Scientist: The target is a RidA family protein from Alphaproteobacteria, with this sequence: MSEAGRDRLRVTTGAPWEDLVAYRRAVRVGDQVFVAGTVAVDDAGQPFAPGDAGAQASRCLEIIAQALEKAGSHISHVVRTRLFVIDMSLETQRAVGQAHRKVFADFPPACSMIGVAALAGPDFIIEIEADAVIPPGA

The starting nanobody is: QVQLQESGGGLVQPGGSLRLSCAASGFTLRYYTMRWYRQAPGEEREFVAFIMVLFGTTNYADSVKGRFTISRDNGKNTLYLQMNSLKPEDTAVYFCVAKFGSEPESWGQGTQVTVSS

Predicted starting complex, target first:
Amino acid sequence: MSEAGRDRLRVTTGAPWEDLVAYRRAVRVGDQVFVAGTVAVDDAGQPFAPGDAGAQASRCLEIIAQALEKAGSHISHVVRTRLFVIDMSLETQRAVGQAHRKVFADFPPACSMIGVAALAGPDFIIEIEADAVIPPGA
Amino acid sequence: QVQLQESGGGLVQPGGSLRLSCAASGFTLRYYTMRWYRQAPGEEREFVAFIMVLFGTTNYADSVKGRFTISRDNGKNTLYLQMNSLKPEDTAVYFCVAKFGSEPESWGQGTQVTVSS
């Protein structure tokens, strides 16, 4: 099958949910990369660090960074993050904010942190999505 | 300007160990993806190990899993490859490779590892 006329790169992790609900880990269109909403899972697809918002945020960003690398991009190209959190307590805000800062201190994106009623499973405290723009001449 | 200098290669008996070093200059490792490749005479270069430095995420070729460990020293701007349980088929020139974003890869000159009895 020819890819002529299609200029999109779709990154997969092989996760069964990708085919079941028709999504991909990331989609690249030209210099733009859109990374799917990401929850903290280990390599076996099980919840990572239940109850630890900071560890989950860091794990989400790790998965996002891996997806960006597969798309020919890099975590420093991220221009937008959206942080969807359960229970917007001050403790959660601080833990998530610190994990975000650790990654983005030198390349801060536009960021939203939004309290939500639920995520796709009871062990997930945070879901993160990210958009990247690859710089010219890259 | 990224510069990479490998060291620590040598002759070792089967079952032995070596630790390769890759000293980096002209950049800090924090945001880089670092890799080891190897090339035996007459063969194409082969992926060995990968680290995404910011997160500590690692990945390995199946042929070295459980025997080799990629790591870094936070204070020395240096990448390491610990090679245990070495086999004759691990004989090769080992190259350190750095990649930042969409920039071209930067390669070291390589260090020879020879495993023979």

Colleague: All structures and binding changes here are computational predictions, not measurements.

Scientist: Numbering each chain sequentially, the first round makes the binder replacement R30→V in CDR1. What does the arginine touch?

Colleague: It hydrogen-bonds to the backbone of target K102. With valine, predicted affinity is lower, and no reliable pose emerges. A short hydrocarbon side chain cannot supply that bond, which probably explains the loss.

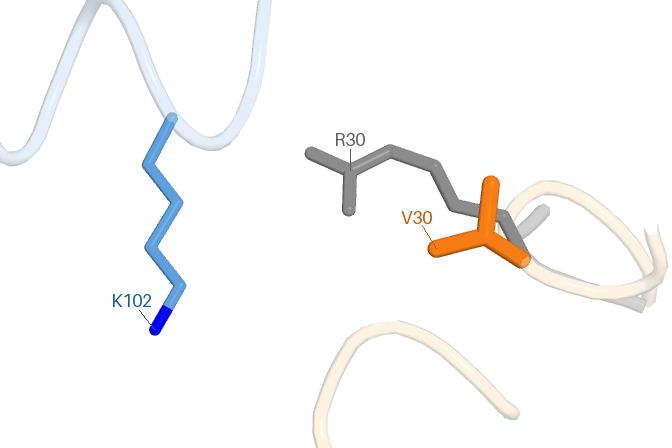
R30→V near target K102, with the old side chain gray, the new one orange and target residues blue. Throughout, dashed lines are the polar contacts of just the one model drawn; only those that persist from model to model count as bonds in the text.

Scientist: What about F55→K in CDR2?

Colleague: F55 rests against target L61, E62, A65 and V103. The variant ranks worse than the start, and its placement is uncertain. Lysine could in principle pair with target E62, but this largely nonpolar helical patch seems to prefer a ring to a charge.

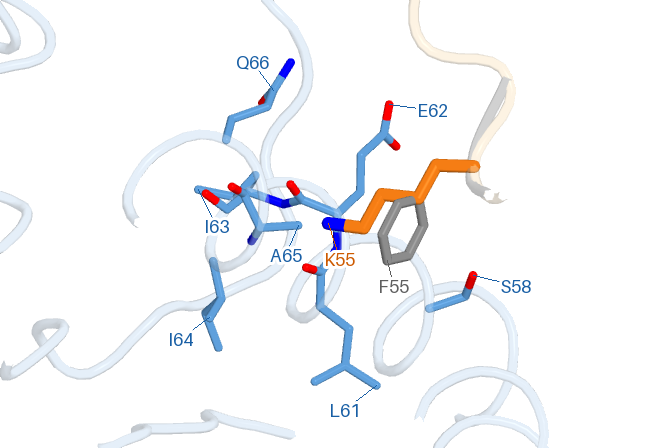
F55→K laid onto the earlier pose, near target L61, E62, A65 and Q66.

Scientist: And F100→P in CDR3?

Colleague: F100 lies against target H74. Proline is predicted to be harmful, so the starting design remains the current lead. There is no trustworthy pose to inspect, though proline both removes the aromatic ring and restricts the backbone, and either could matter.

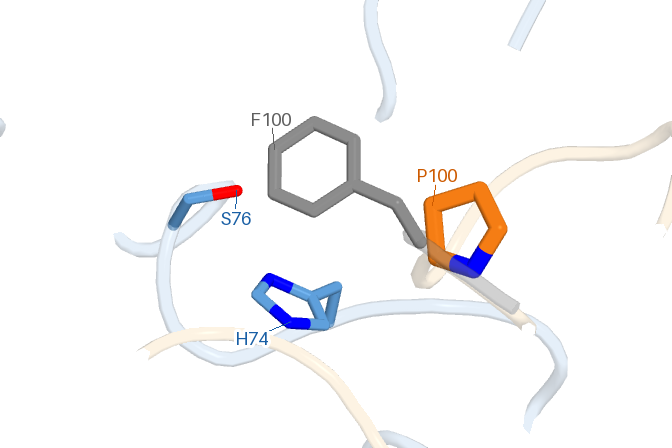
F100→P beside target H74 and S76.

Scientist: What happens with K99→R/F100→T?

Colleague: K99 has no stable contact, and F100 has its packing against target H74. The modelled interaction gets much stronger, making this the current lead. R99 forms a salt bridge with target E69 and hydrogen-bonds to the backbone of target G72 and S73, while the backbone of T100 bonds to target H74.

Elsewhere, binder R35 gains a salt bridge and T33 gains packing, both with target E69. Binder Y31 bonds to the backbone of target V103, and S102 leaves target A138. Arginine's branched tip plausibly ties the target's helix and loop together, but this round cannot divide the credit between the replacements.

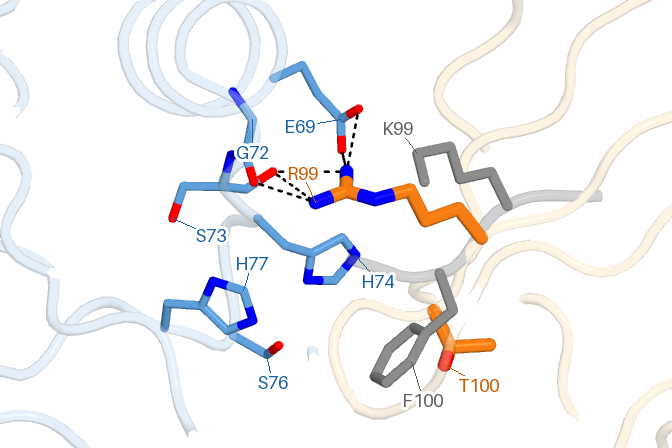
K99→R/F100→T with target E69, G72, S73, H74, S76 and H77.

Scientist: How does V53→L in CDR2 fare?

Colleague: V53 makes no lasting contact with the target. The replacement ranks worse and is dropped. Leucine makes none either, so the contacts don't explain the result.

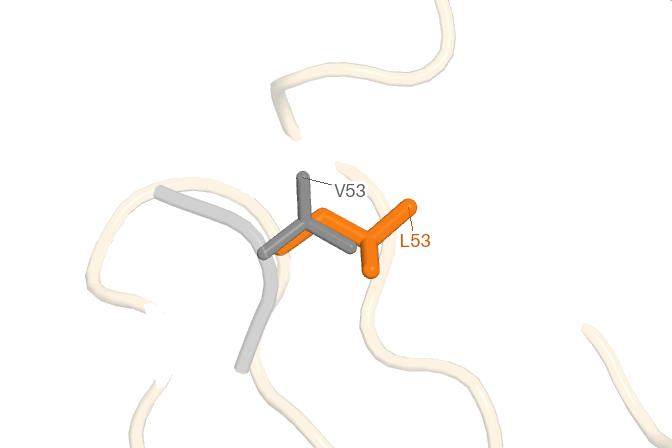
V53→L, with no target residue close enough to draw.

Scientist: Next is R30→Y/T57→H. What do those positions hold?

Colleague: R30 bonds to the backbone of target K102, while T57 bonds to target E62 and leans on Q66. Predicted affinity is far lower than for the current lead, and the complex has no dependable pose. The rings may fit these polar contacts poorly, though their separate effects are unknown.

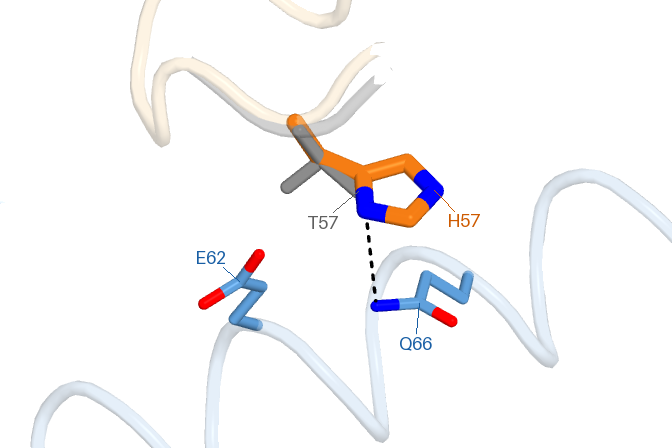
T57→H near target E62 and Q66.

Scientist: And R99→Y by itself?

Colleague: R99 holds the salt bridge to target E69 and the bonds to the target backbone at G72 and S73. Tyrosine is predicted to be very harmful, so arginine stays. The variant cannot be placed with confidence, but tyrosine lacks the positive charge and multiple hydrogen-bond donors, which suggests that these matter here.

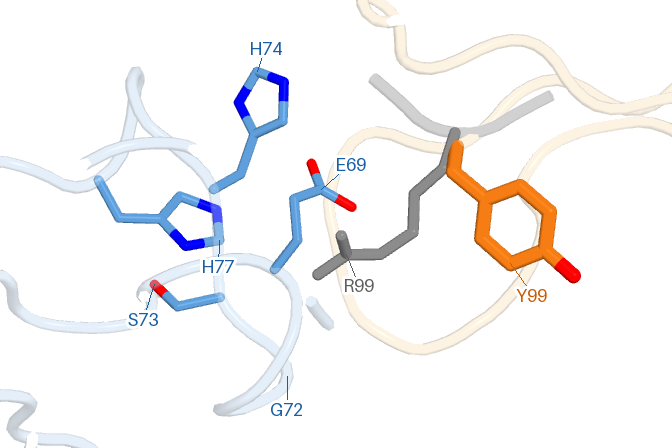
R99→Y near target E69, G72 and S73.

Scientist: What does Y31→M/R35→Y/M52→I do?

Colleague: Y31 bonds through its backbone to target H74, also bonds to the backbone of target V103, and touches target D106 and F107. R35 pairs with target E69, and M52 covers target A65 and Q66. The combination ranks better and becomes the current lead.

M31 keeps the backbone bond and nestles against target H74 and F107. Y35 hydrogen-bonds to target E69, I52 spans target A65, Q66 and E69, and binder R99 adds packing on target G72. A closer fit may offset the lost salt bridge, but no replacement is tested alone.

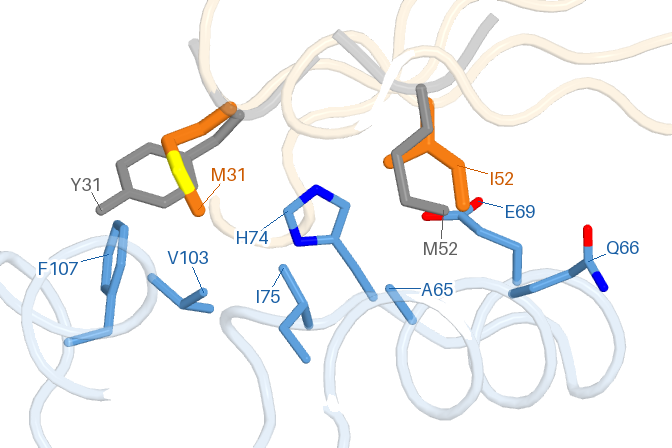
Y31→M and M52→I with target A65, Q66, E69, H74, V103 and F107.

Scientist: How about N59→L in CDR2?

Colleague: N59 only grazes target Q66 and K70. The modelled interaction gets weaker, and asparagine is kept. Leucine does pack against target K70, so an added contact is no guarantee of improvement. This polar edge may suit an amide better.

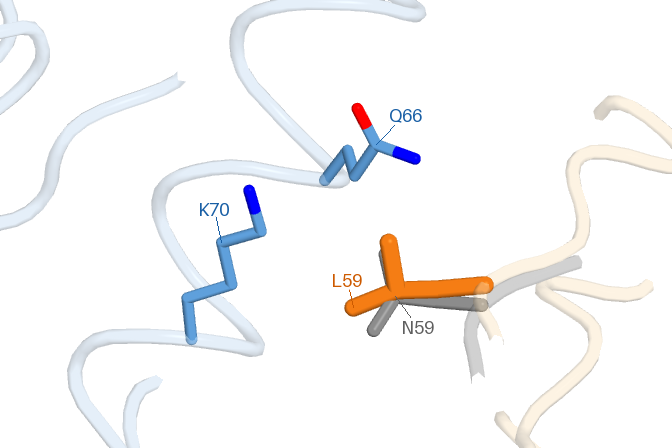
N59→L beside target Q66 and K70.

Scientist: What comes of T57→S?

Colleague: T57 hydrogen-bonds to target E62 and sits against both E62 and Q66. Predicted affinity is higher with serine, which joins the current lead. S57 retains the contacts with target E62 and now bonds to target Q66, as does the backbone of binder T58. Removing a methyl group probably lets this stretch settle into better hydrogen-bonding geometry.

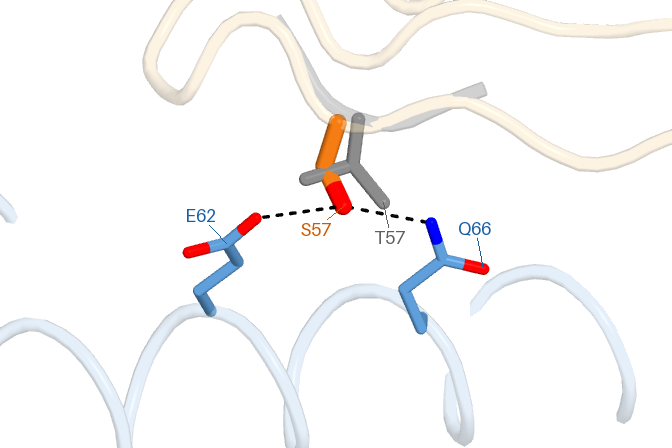
T57→S beside target E62 and Q66.

Scientist: Then I52→V/F55→Y/T58→I, all in CDR2?

Colleague: I52 contacts target A65, Q66 and E69, F55 covers target L61, E62, A65 and V103, and T58 has its backbone bond to target Q66. This variant ranks far worse and is set aside.

V52 and I58 merely brush the helix, Y55 keeps only target L61 and E62, and binder S57 loses its bond to target Q66. Trimming one side chain while adding a hydroxyl at a nonpolar patch may loosen the whole loop, though T58→I could also contribute.

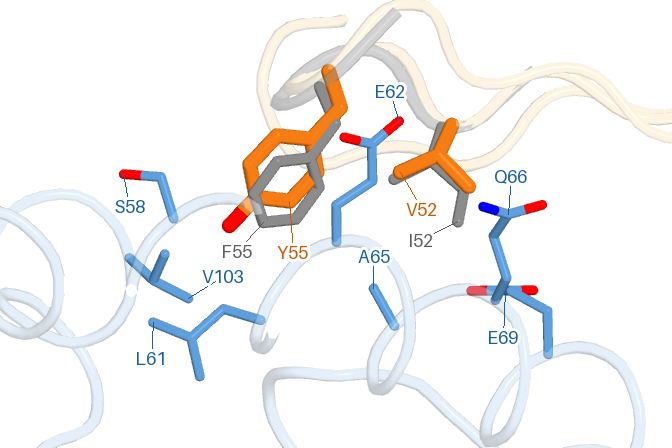
F55→Y and I52→V with target L61, E62, A65, Q66, E69 and V103.

Scientist: What is the effect of T33→D in CDR1?

Colleague: T33 both touches and hydrogen-bonds to target E69. With aspartate the modelled interaction gets much weaker, so threonine remains. No convincing pose results, and repulsion between neighboring carboxylates is the likely cause.

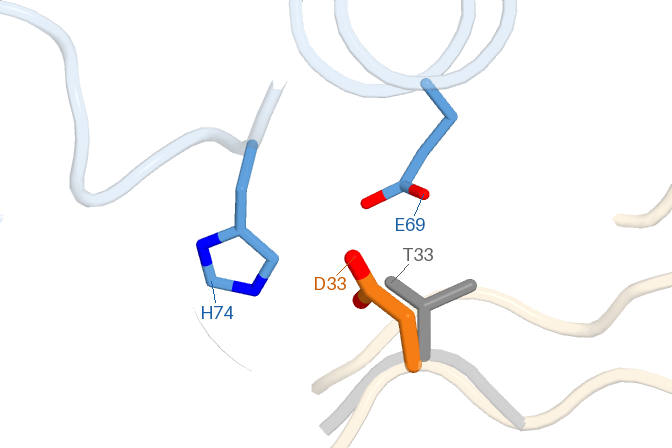
T33→D laid onto the earlier pose, near target E69 and H74.

Scientist: And Y35→R/S57→T/T100→L?

Colleague: Y35 bonds to target E69, S57 to target E62 and Q66, and the backbone of T100 to target H74 and S76. Predicted affinity is much lower, leaving the current lead unchanged.

R35 regains its salt bridge and binder S102 reaches target P135, but L100 hardly meets the target. T57 still bonds to target E62, while target Q66 loses its bonds to binder positions 57 and 58 and its packing with binder F50. That agrees with the earlier preference for serine, and the lost backbone bonds at binder position 100 probably add to the cost.

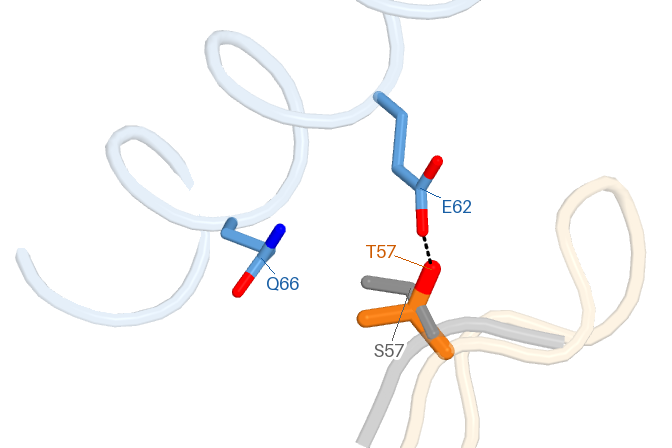
S57→T near target E62 and Q66.

Scientist: Where does Y35→V/I52→L/S102→Y land?

Colleague: Y35 has its bond to target E69, I52 lies across target A65, Q66 and E69, and S102 just skims target H77. Together the replacements are predicted to be very harmful, and none is kept.

L52 retains the same partners and Y102 gains packing on target S76 and F107. However, V35 has no steady contact, and binder R99 loses its bond to the backbone of target S73. The extra packing apparently cannot make up for a disrupted polar network.

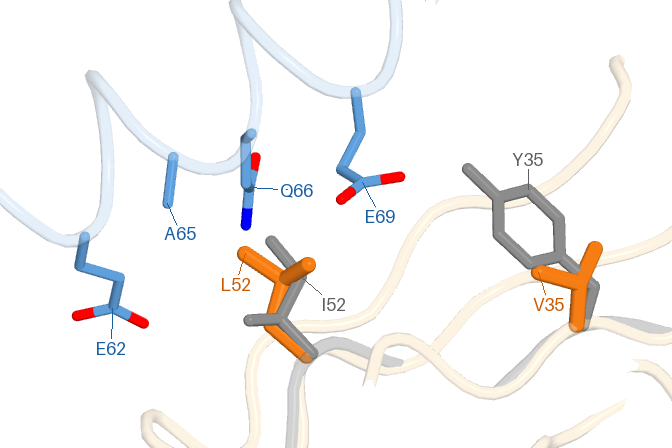
I52→L and Y35→V with target E62, A65, Q66 and E69.

Scientist: What about F50→M/S57→K/R99→K?

Colleague: F50 rests on target Q66 and E69, S57 bonds to target E62 and Q66, and R99 links target E69 with the backbone of S73. The variant ranks far worse than the current lead, with no reliable placement. Lysine may be too long at binder position 57, and at 99 it keeps the charge without arginine's spread of donors. The blame cannot be assigned to any one replacement.

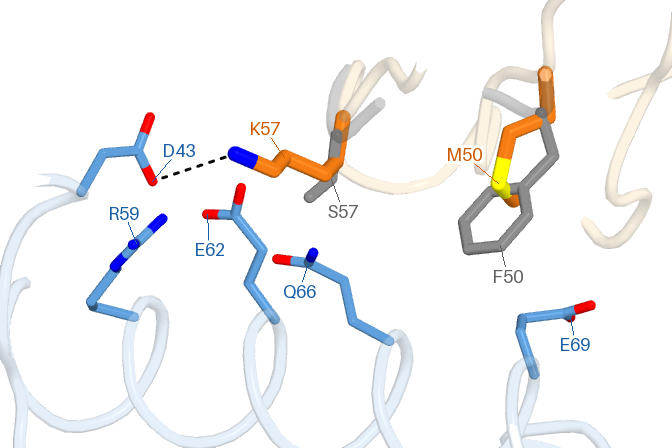
S57→K and F50→M with target D43, R59, E62, Q66 and E69.

Scientist: And T33→Y/G101→L/S102→Y?

Colleague: T33 engages target E69, the backbone of G101 bonds to target H77, and S102 lightly touches that histidine. The modelled interaction gets far weaker, and the current lead stands. The pose is too uncertain to read, but every replacement adds bulk, so crowding or the loss of glycine's flexibility is plausible.

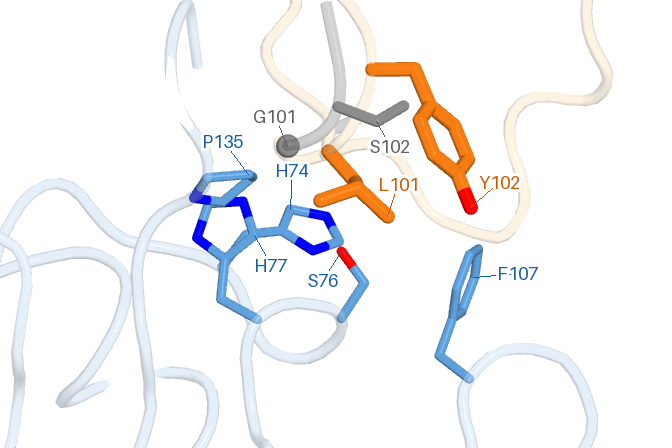
G101→L and S102→Y with target H74, S76, H77, F107 and P135.

Scientist: Which design is best overall?

Colleague: The one carrying Y31→M/R35→Y/M52→I/T57→S/K99→R/F100→T. It ranks far better than the start and has a confidently predicted interface. Its sequence is: QVQLQESGGGLVQPGGSLRLSCAASGFTLRMYTMYWYRQAPGEEREFVAFIIVLFGSTNYADSVKGRFTISRDNGKNTLYLQMNSLKPEDTAVYFCVARTGSEPESWGQGTQVTVSS

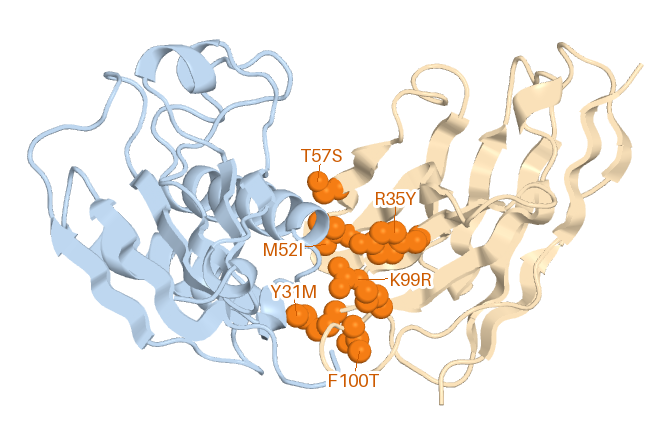
The final complex, with the target pale blue, the binder pale orange and side chains that differ from the start as orange spheres.

Scientist: So what does this target want from a binder?

Colleague: The predictions favor surrounding target E69 with hydrogen-bond donors: binder T33, Y35 and R99, whose charged tip also reaches the target's loop backbone. Along the helices they favor nonpolar packing, with binder F50 and I52 around target Q66 and E69, L54 on target V103, and F55 on the patch that includes target L61 and A65. Binder position 57 does best with a small serine bonding to target E62 and Q66.

The backbones of binder M31, T100 and G101 hold the target around H74, S76 and H77, while binder R30 reaches the backbone of target K102. On the binder, the predictions argue against an acid at 33, lysine at 55, tyrosine at 99, proline at 100, valine at 30 and leucine at 53 or 59. Added bulk at 57 or across 100 to 102 also looks unfavorable, though that evidence comes only from combined replacements.